# A nanobody against the Palleronia aestuarii head-tail adaptor

## Target and site

The target is a head-tail adaptor from Palleronia aestuarii, possibly a single domain of the full protein. The site combines exposed strands with neighbouring loops. Everything said here about structures and binding is computed, not measured.

Target sequence: MKNVRLTRPLILERADRLPDGAGGFSETWEALGVLWADVAPRAGRQMAAPVATVSQMSYRIMVRGAPQSSPQRPVPGQRFRDGARVFHIRAVTEAAPLAHFLICFCDEEVAA

Starting nanobody (VHH, 112 residues): EVQLVESGGGLVQAGGSLRLSCVASGIESLSYKMAWYRQPPGNERDWVATITRGGNKYADSVKGRFTVSRDNAKNTLYLQMNSLEPEDTATYYCWDLKKEIWGQGTLVTVSS

Predicted complex (target, then binder):
Amino acid sequence: MKNVRLTRPLILERADRLPDGAGGFSETWEALGVLWADVAPRAGRQMAAPVATVSQMSYRIMVRGAPQSSPQRPVPGQRFRDGARVFHIRAVTEAAPLAHFLICFCDEEVAA
Amino acid sequence: EVQLVESGGGLVQAGGSLRLSCVASGIESLSYKMAWYRQPPGNERDWVATITRGGNKYADSVKGRFTVSRDNAKNTLYLQMNSLEPEDTATYYCWDLKKEIWGQGTLVTVSS
């Protein structure tokens, strides 16, 4: 029985840090694959923002479950991207009793 | 503009085999990172296999039965599907992970 609608394609990305040739690093994001997701805002809130007045919206992003060894399994520190929208993954848990889904707790990056 | 074109789909009986192809149109080469996805009827698109220079990865449901490969001289990505089961029925898409483009899909129907 389907009670989750995984209709929104999101690109799963991993951060890579590469030397920039000037003694520092540049951070790039490498696409790992596309996951179909149910994207819902979490109730309750504007996060405590830094002084720079950036608001972050929290989201629950549900995707199909994957084995721990799968390169398509989201982990904290990765992100989802939907065009210009970016959702940083903070935590991942299995959805009980559904067992076949993962819930990714994400913060949306707001452009400065 | 680059387009990906899948071919090789069709009707096959359970236990049979098919080989799918994916080519890039125009003068563009396929990226080093390519993937196959499939969309069963009434469901979301699921990951099947990824090929990179570092190796190939497969969804658990197809390991041992499907093989992804490429022929760079022909600029073609392949998916060899053996021991097909009715649950393999889907539209199969190739995905270029770097260019972030999809093909139009090729339908595979596996009859019992």
């Amino acid at each position: 029985m389907k009670n989750v609608r995984l209709t929104r394609p999101l690109i799963l990305e991993r951060a890579d840090r590469l030397p920039d040739g000037a003694g520092g690093f540049s951070e790039t994001w490498e696409a790992l694959g596309v996951l179909w997701a149910d994207v819902a805002p979490r109730a309750g809130r504007q996060m405590a923002a830094p002084v720079a007045t950036v608001s972050q919206m929290s989201y629950r992003i549900m995707v199909r479950g994957a084995p721990q060894s799968s390169p398509q399994r989201p982990v904290p520190g990765q992100r989802f991207r939907d065009g210009a929208r970016v959702f940083h993954i903070r935590a991942v848990t299995e959805a009980a009793p559904l067992a076949h889904f993962l819930i990714c707790f994400c913060d949306e990056e707001v452009a400065a | 503009e680059v387009q990906l074109v899948e071919s090789g789909g069709g009707l096959v009986q359970a236990g049979g085999s098919l080989r799918l192809s994916c080519v890039a149109s125009g003068i563009e080469s396929l990226s080093y990172k390519m993937a196959w996805y499939r969309q069963p009827p009434g469901n979301e698109r699921d990951w099947v296999a990824t090929i990179t220079r570092g190796g190939n990865k497969y969804a658990d449901s197809v390991k041992g039965r499907f093989t992804v490969s490429r022929d760079n001289a022909k600029n073609t990505l392949y998916l060899q599907m053996n021991s097909l089961e009715p649950e393999d029925t889907a539209t199969y898409y190739c995905w270029d992970l770097k260019k972030e483009i999809w093909g139009q899909g090729t339908l595979v129907t596996v009859s019992s």

Numbering is sequential along each chain and follows no antibody scheme. Mutations are always in the binder, each made on the best design so far, the incumbent.

At the start, the binder's framework residues Tyr37 and Trp102 lie against target Val34 and Trp36, while its Glu44 and Asp46 pair with target Arg64. Binder Trp47 and Lys57 reach the target loop around Pro71.

## Around target Ile11 and Glu30

There is reason to expect that Glu100Leu, in CDR3, makes binding weaker. The original glutamate rests on target Ile11 and forms a salt bridge with target Arg81, though it also sits near the like charge of target Glu13. The variant has no reliable pose, so losing the salt bridge may cost more than removing the repulsion gains.

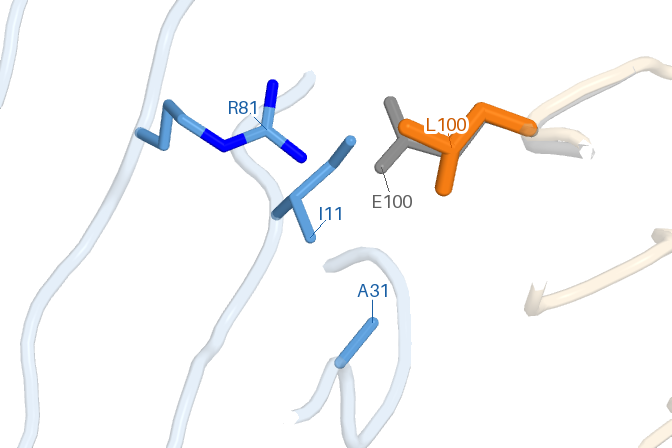
Glu100Leu laid onto the earlier pose near target Ile11, Ala31 and Arg81, with the old side chain gray, the new one orange and target residues blue. Dashes in these pictures mark polar contacts in a single prediction; the text follows the consensus of the predictions, so the two can differ.

With Lys33Arg/Leu97Ala/Glu100Leu, the predicted association improves greatly. In CDR1, Arg33 keeps the lysine's salt bridge to target Glu30, and adds a hydrogen bond to the target's Ala31 backbone and packing on its Leu32, despite approaching its positive Arg14. In CDR3, Ala97 only grazes target Ala31, and Leu100 rests on target Ile11. Elsewhere, binder Trp95 gains target Leu32 and Gly33, and binder Tyr37 forms a hydrogen bond to target Gln72.

No single mutation can take the credit, but Glu100Leu was unfavorable alone, so its setting evidently matters. All three carry forward in the new incumbent.

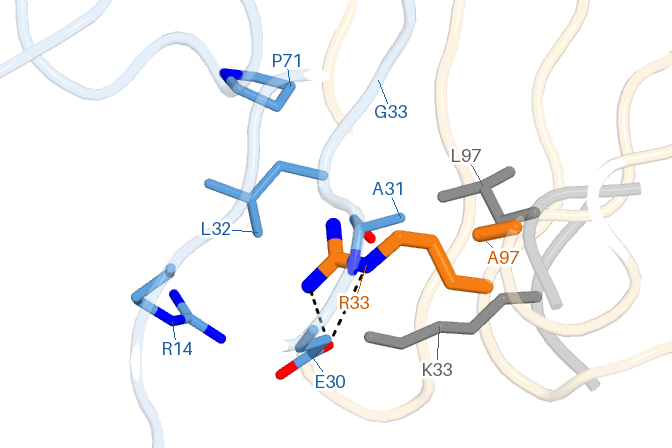
Lys33Arg and Leu97Ala beside target Arg14, Glu30, Ala31, Leu32 and Gly33.

The Arg33Asn/Thr50Met/Lys57Asn variant seems, in the model, to bind far less strongly than the incumbent. Short, neutral Asn33 loses the salt bridge and only brushes target Glu30 and Ala31. In CDR2, Met50 reaches target Leu32 and Asn57 stays on target Pro71. Binder Trp95 loses that same Leu32, however, and binder Tyr37 loses its bond to target Gln72.

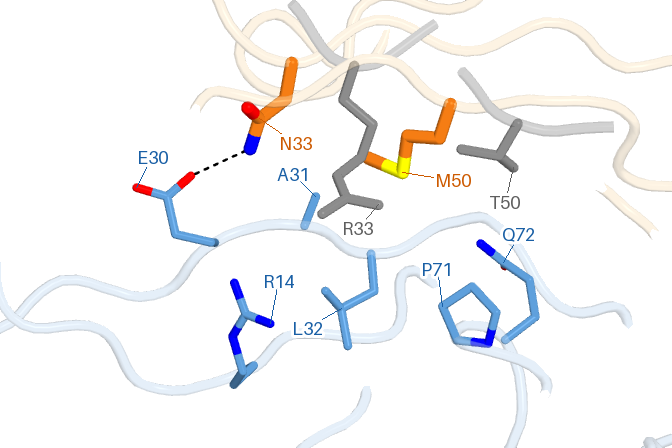
Arg33Asn and Thr50Met among target Glu30, Ala31, Leu32, Pro71 and Gln72.

## Along the target strand from Glu30 to Val34

Trp95Tyr is predicted to weaken binding sharply. This CDR3 tryptophan spans target Ala31, Leu32, Gly33 and Val34, and the variant cannot be placed with confidence. Glycine leaves the strand backbone exposed, and a broad indole probably covers that surface better than a single ring.

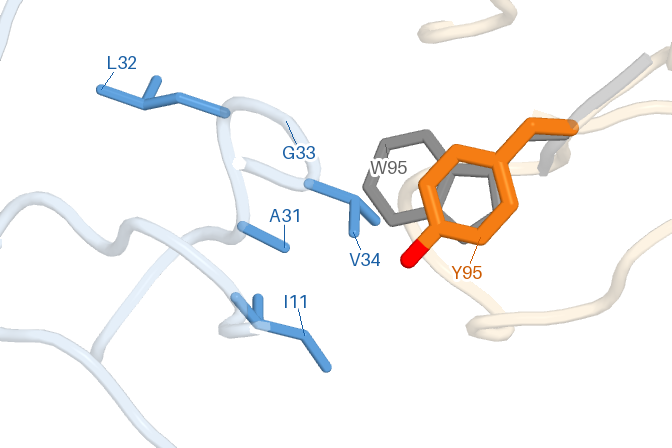
Trp95Tyr laid onto the earlier pose over target Ala31, Leu32, Gly33 and Val34.

There is reason to expect that Arg33Met makes binding much weaker. No dependable pose emerges. Methionine is long and flexible, but it can supply neither the charge for target Glu30 nor the hydrogen bond to target Ala31, which suggests that length alone is insufficient.

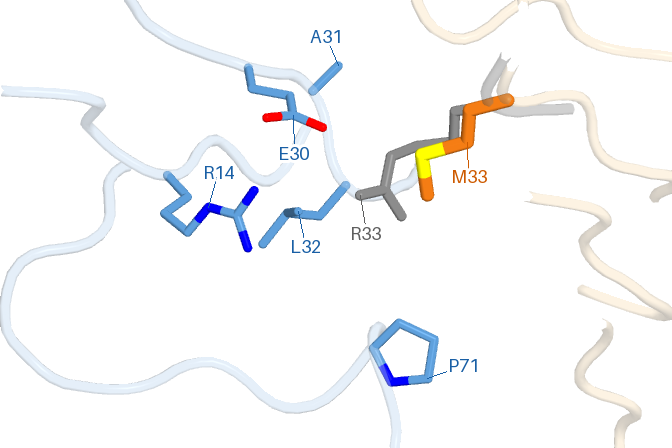
Arg33Met near target Arg14, Glu30, Ala31 and Leu32.

With Arg33Tyr, the modelled association deteriorates severely, and the pose is again uncertain. Tyrosine can pack and donate a hydrogen bond, but it cannot form a salt bridge with target Glu30. Like methionine, it removes the positive charge near target Arg14 without apparent benefit.

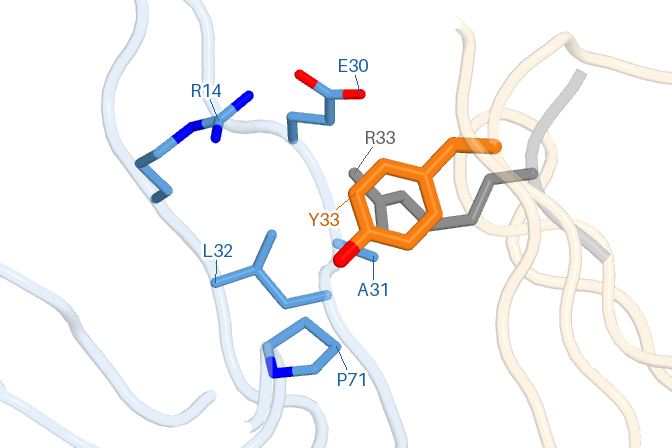
Arg33Tyr near target Arg14, Glu30, Ala31 and Leu32.

It seems from the prediction that Arg33Leu/Lys57Ser/Leu100Ser binds much less strongly than the incumbent. The design gives up arginine's polar contacts and shortens the side chains facing target Pro71 and Ile11. With no settled pose, these costs cannot be separated.

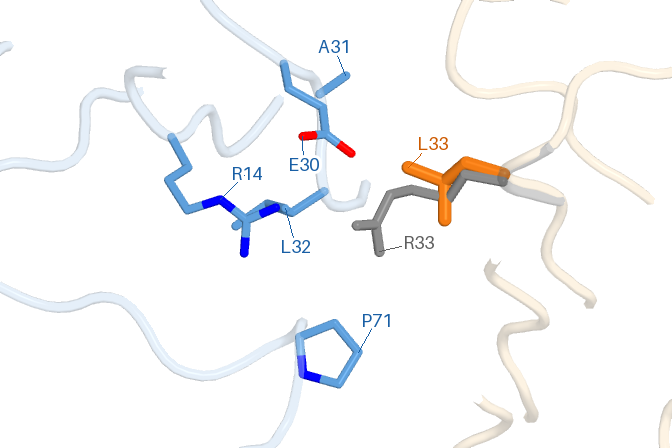
Arg33Leu laid onto the earlier pose near target Glu30, Ala31 and Leu32.

Ala97Thr greatly weakens computed binding. The alanine makes only glancing contact with target Ala31, so contacts do little to explain why the variant lacks a convincing pose. A branched side chain may crowd the strand or change the shape of CDR3.

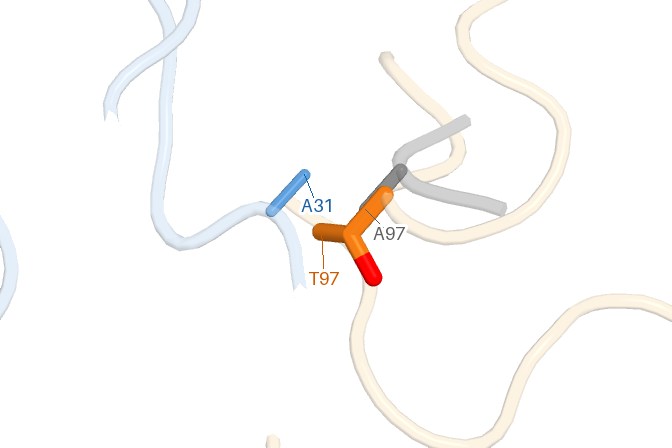
Ala97Thr beside target Ala31.

There is reason to expect that Arg33Ile/Lys57Arg/Leu100Phe makes binding far weaker. Isoleucine offers target Glu30 no partner, while bulkier residues replace those on target Pro71 and Ile11. The model finds no reliable arrangement, as with the single replacements of Arg33.

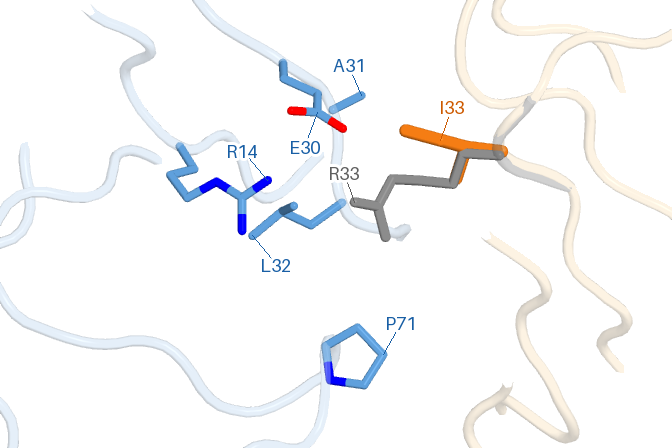
Arg33Ile laid onto the earlier pose near target Glu30, Ala31 and Leu32.

With Arg33Tyr/Trp95Phe/Leu100Gly, the predicted association falls off steeply, and the binder's placement is unresolved. Arg33Tyr is already costly alone. Here the ring over the target strand also shrinks, and the side chain that met target Ile11 disappears.

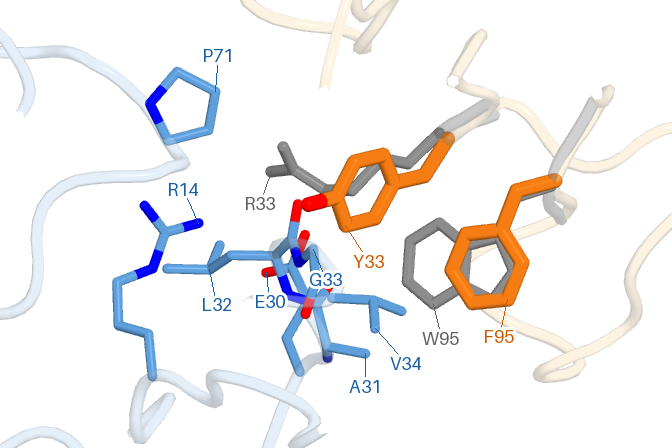
Arg33Tyr and Trp95Phe laid onto the earlier pose along target Glu30 to Val34.

## CDR3 beside target Ile11 and Ala31

The Leu100Phe variant is expected to bind far less strongly than the incumbent. Phenylalanine keeps leucine's contact with target Ile11 and adds target Ala31, but binder Trp95 loses target Leu32. The ring may gain its own contact by shifting a more valuable neighbour.

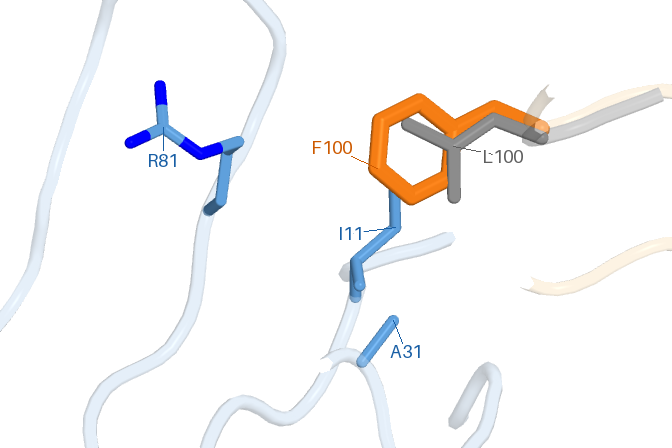
Leu100Phe with target Ile11, Ala31 and Arg81.

Leu100Tyr also weakens predicted binding by a wide margin. Tyrosine packs on target Ile11, Ala31 and Arg81 and forms a hydrogen bond to target Glu13, yet binder Trp95 again leaves target Leu32. Both aromatics suggest that extra contacts here do not repay disturbing the tryptophan.

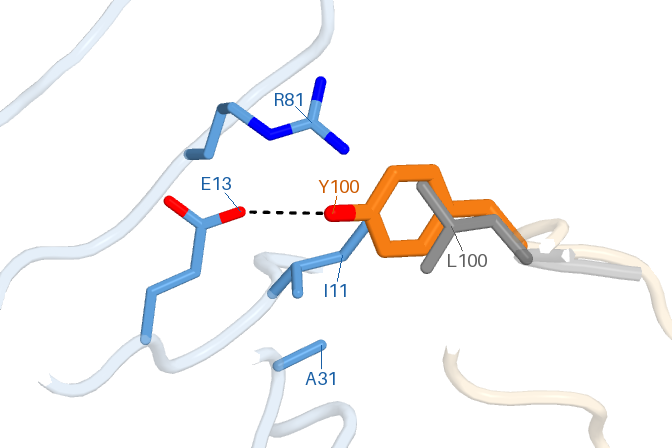
Leu100Tyr with target Ile11, Glu13, Ala31 and Arg81.

There is reason to expect that Arg33Lys/Lys57Arg/Leu100Phe makes binding much weaker. No trustworthy pose results. Lysine keeps the charge but lacks arginine's flat, hydrogen-bonding guanidinium group. Since Leu100Phe is costly alone, this design cannot show how much that difference matters.

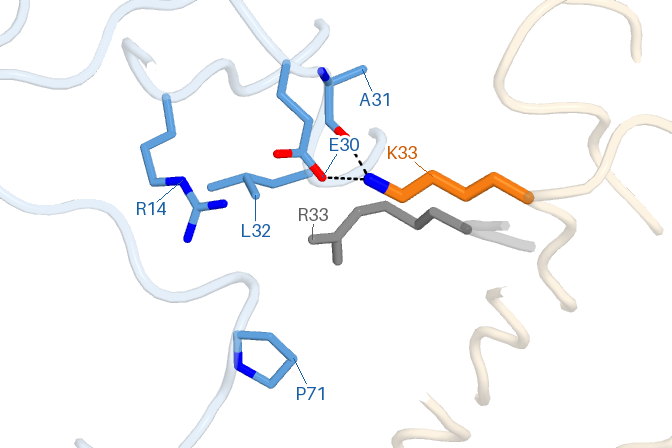
Arg33Lys near target Arg14, Glu30, Ala31 and Leu32.

With Arg33Lys/Thr50Tyr/Leu100Ile, the computed association worsens drastically. Besides losing arginine, the design puts a large ring where threonine only skimmed target Pro71, and changes the branching of the residue on target Ile11. The pose is undetermined, and any of these could be responsible.

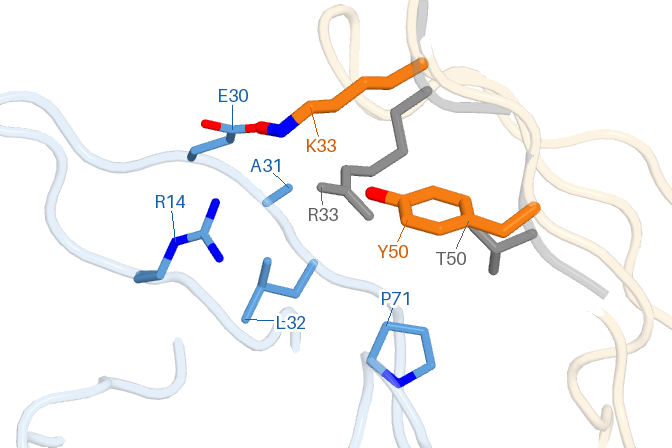
Arg33Lys and Thr50Tyr near target Glu30, Leu32 and Pro71.

The Ala97Arg variant appears, by prediction, to bind much less strongly than the incumbent. A long charged side chain replaces the methyl group beside target Ala31, and no clear pose remains. Together with the threonine result, this suggests that the position suits a small residue.

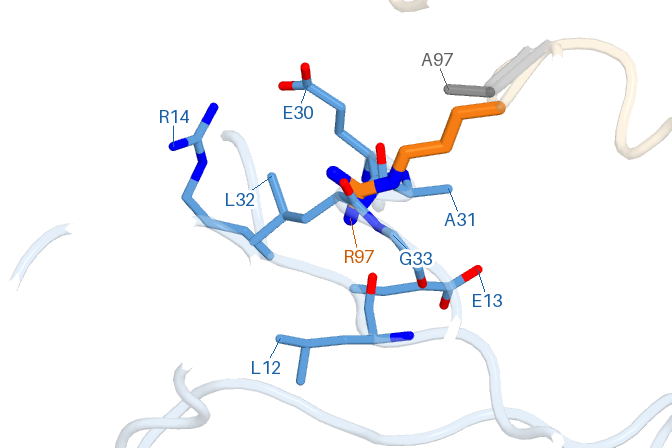
Ala97Arg laid onto the earlier pose near target Glu13, Arg14, Glu30 and Ala31.

## CDR2 and the target's Pro71 loop

Lys57Arg/Trp95Tyr/Leu100Lys is modelled to weaken binding greatly, leaving the pose in doubt. Trp95Tyr could account for this by itself. Lys100 also brings a charge to the hydrophobic contact with target Ile11, so little can be learned about arginine against target Pro71.

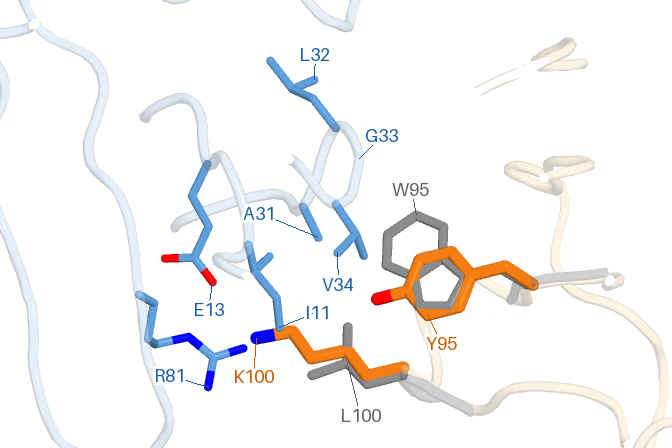
Trp95Tyr and Leu100Lys laid onto the earlier pose near target Ile11, Leu32, Val34 and Arg81.

There is reason to expect that Arg33Gln/Lys57Gln/Leu100Glu makes binding far weaker. Glutamine removes the positive charges facing target Glu30 and Pro71. Restoring the starting glutamate might allow a salt bridge to target Arg81, but this combination yields no credible pose.

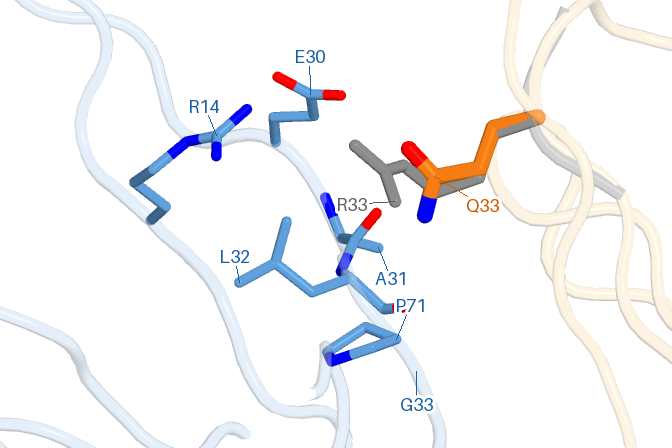
Arg33Gln laid onto the earlier pose near target Arg14, Glu30, Ala31 and Leu32.

With Lys57His, the predicted association improves. Histidine packs on target Pro71 as lysine did, and binder Thr50 now packs on that proline too. A flat ring may suit proline's ring better than a flexible chain does, letting CDR2 settle closer. This design becomes the incumbent.

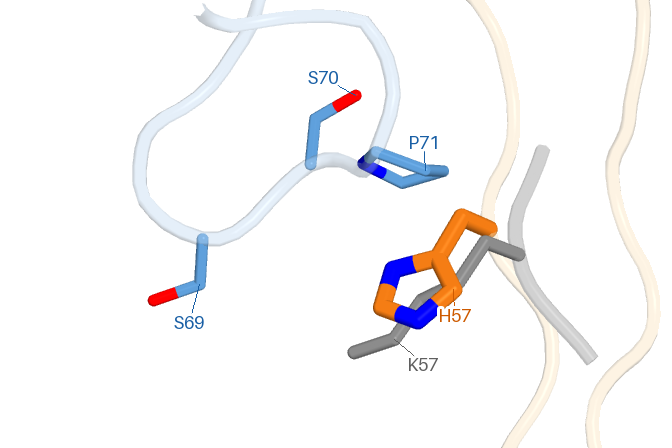
Lys57His beside target Ser69, Ser70 and Pro71.

## The whole interface

The best design is Lys33Arg/Lys57His/Leu97Ala/Glu100Leu. It is predicted to bind far better than the starting nanobody, and its modelled interface is confident.

Best sequence: EVQLVESGGGLVQAGGSLRLSCVASGIESLSYRMAWYRQPPGNERDWVATITRGGNHYADSVKGRFTVSRDNAKNTLYLQMNSLEPEDTATYYCWDAKKLIWGQGTLVTVSS

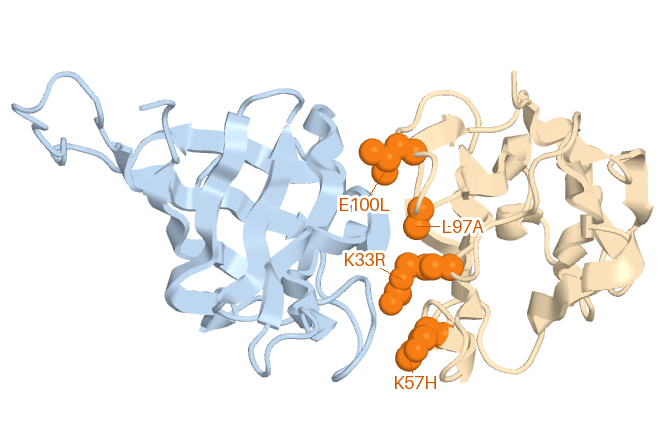
The final complex, with the target pale blue, the binder pale orange and side chains that differ from the start as orange spheres.

The predictions favor a binder that covers the target strand from Glu30 to Trp36. They prefer arginine at binder position 33, pairing with target Glu30 and packing on Leu32, and tryptophan at 95, spanning target Ala31 to Val34. Beside these, they favor a small alanine at 97 and leucine at 100 against target Ile11, although that leucine is supported only in the company of Arg33 and Ala97. At target Pro71, they favor histidine at binder position 57, alongside Thr50.

The framework supplies the rest, although no mutation tests it. Binder Tyr37 and Trp102 cover target Val34 and Trp36, and binder Glu44 and Arg45 also meet Trp36. Binder Trp47 lies on target Pro71 and Gln72, and binder Asp46 pairs with target Arg64.

The predictions argue against neutral residues at binder position 33, a smaller ring at 95, bulk at 97, and aromatics at 100 that add contacts while Trp95 loses its hold on target Leu32.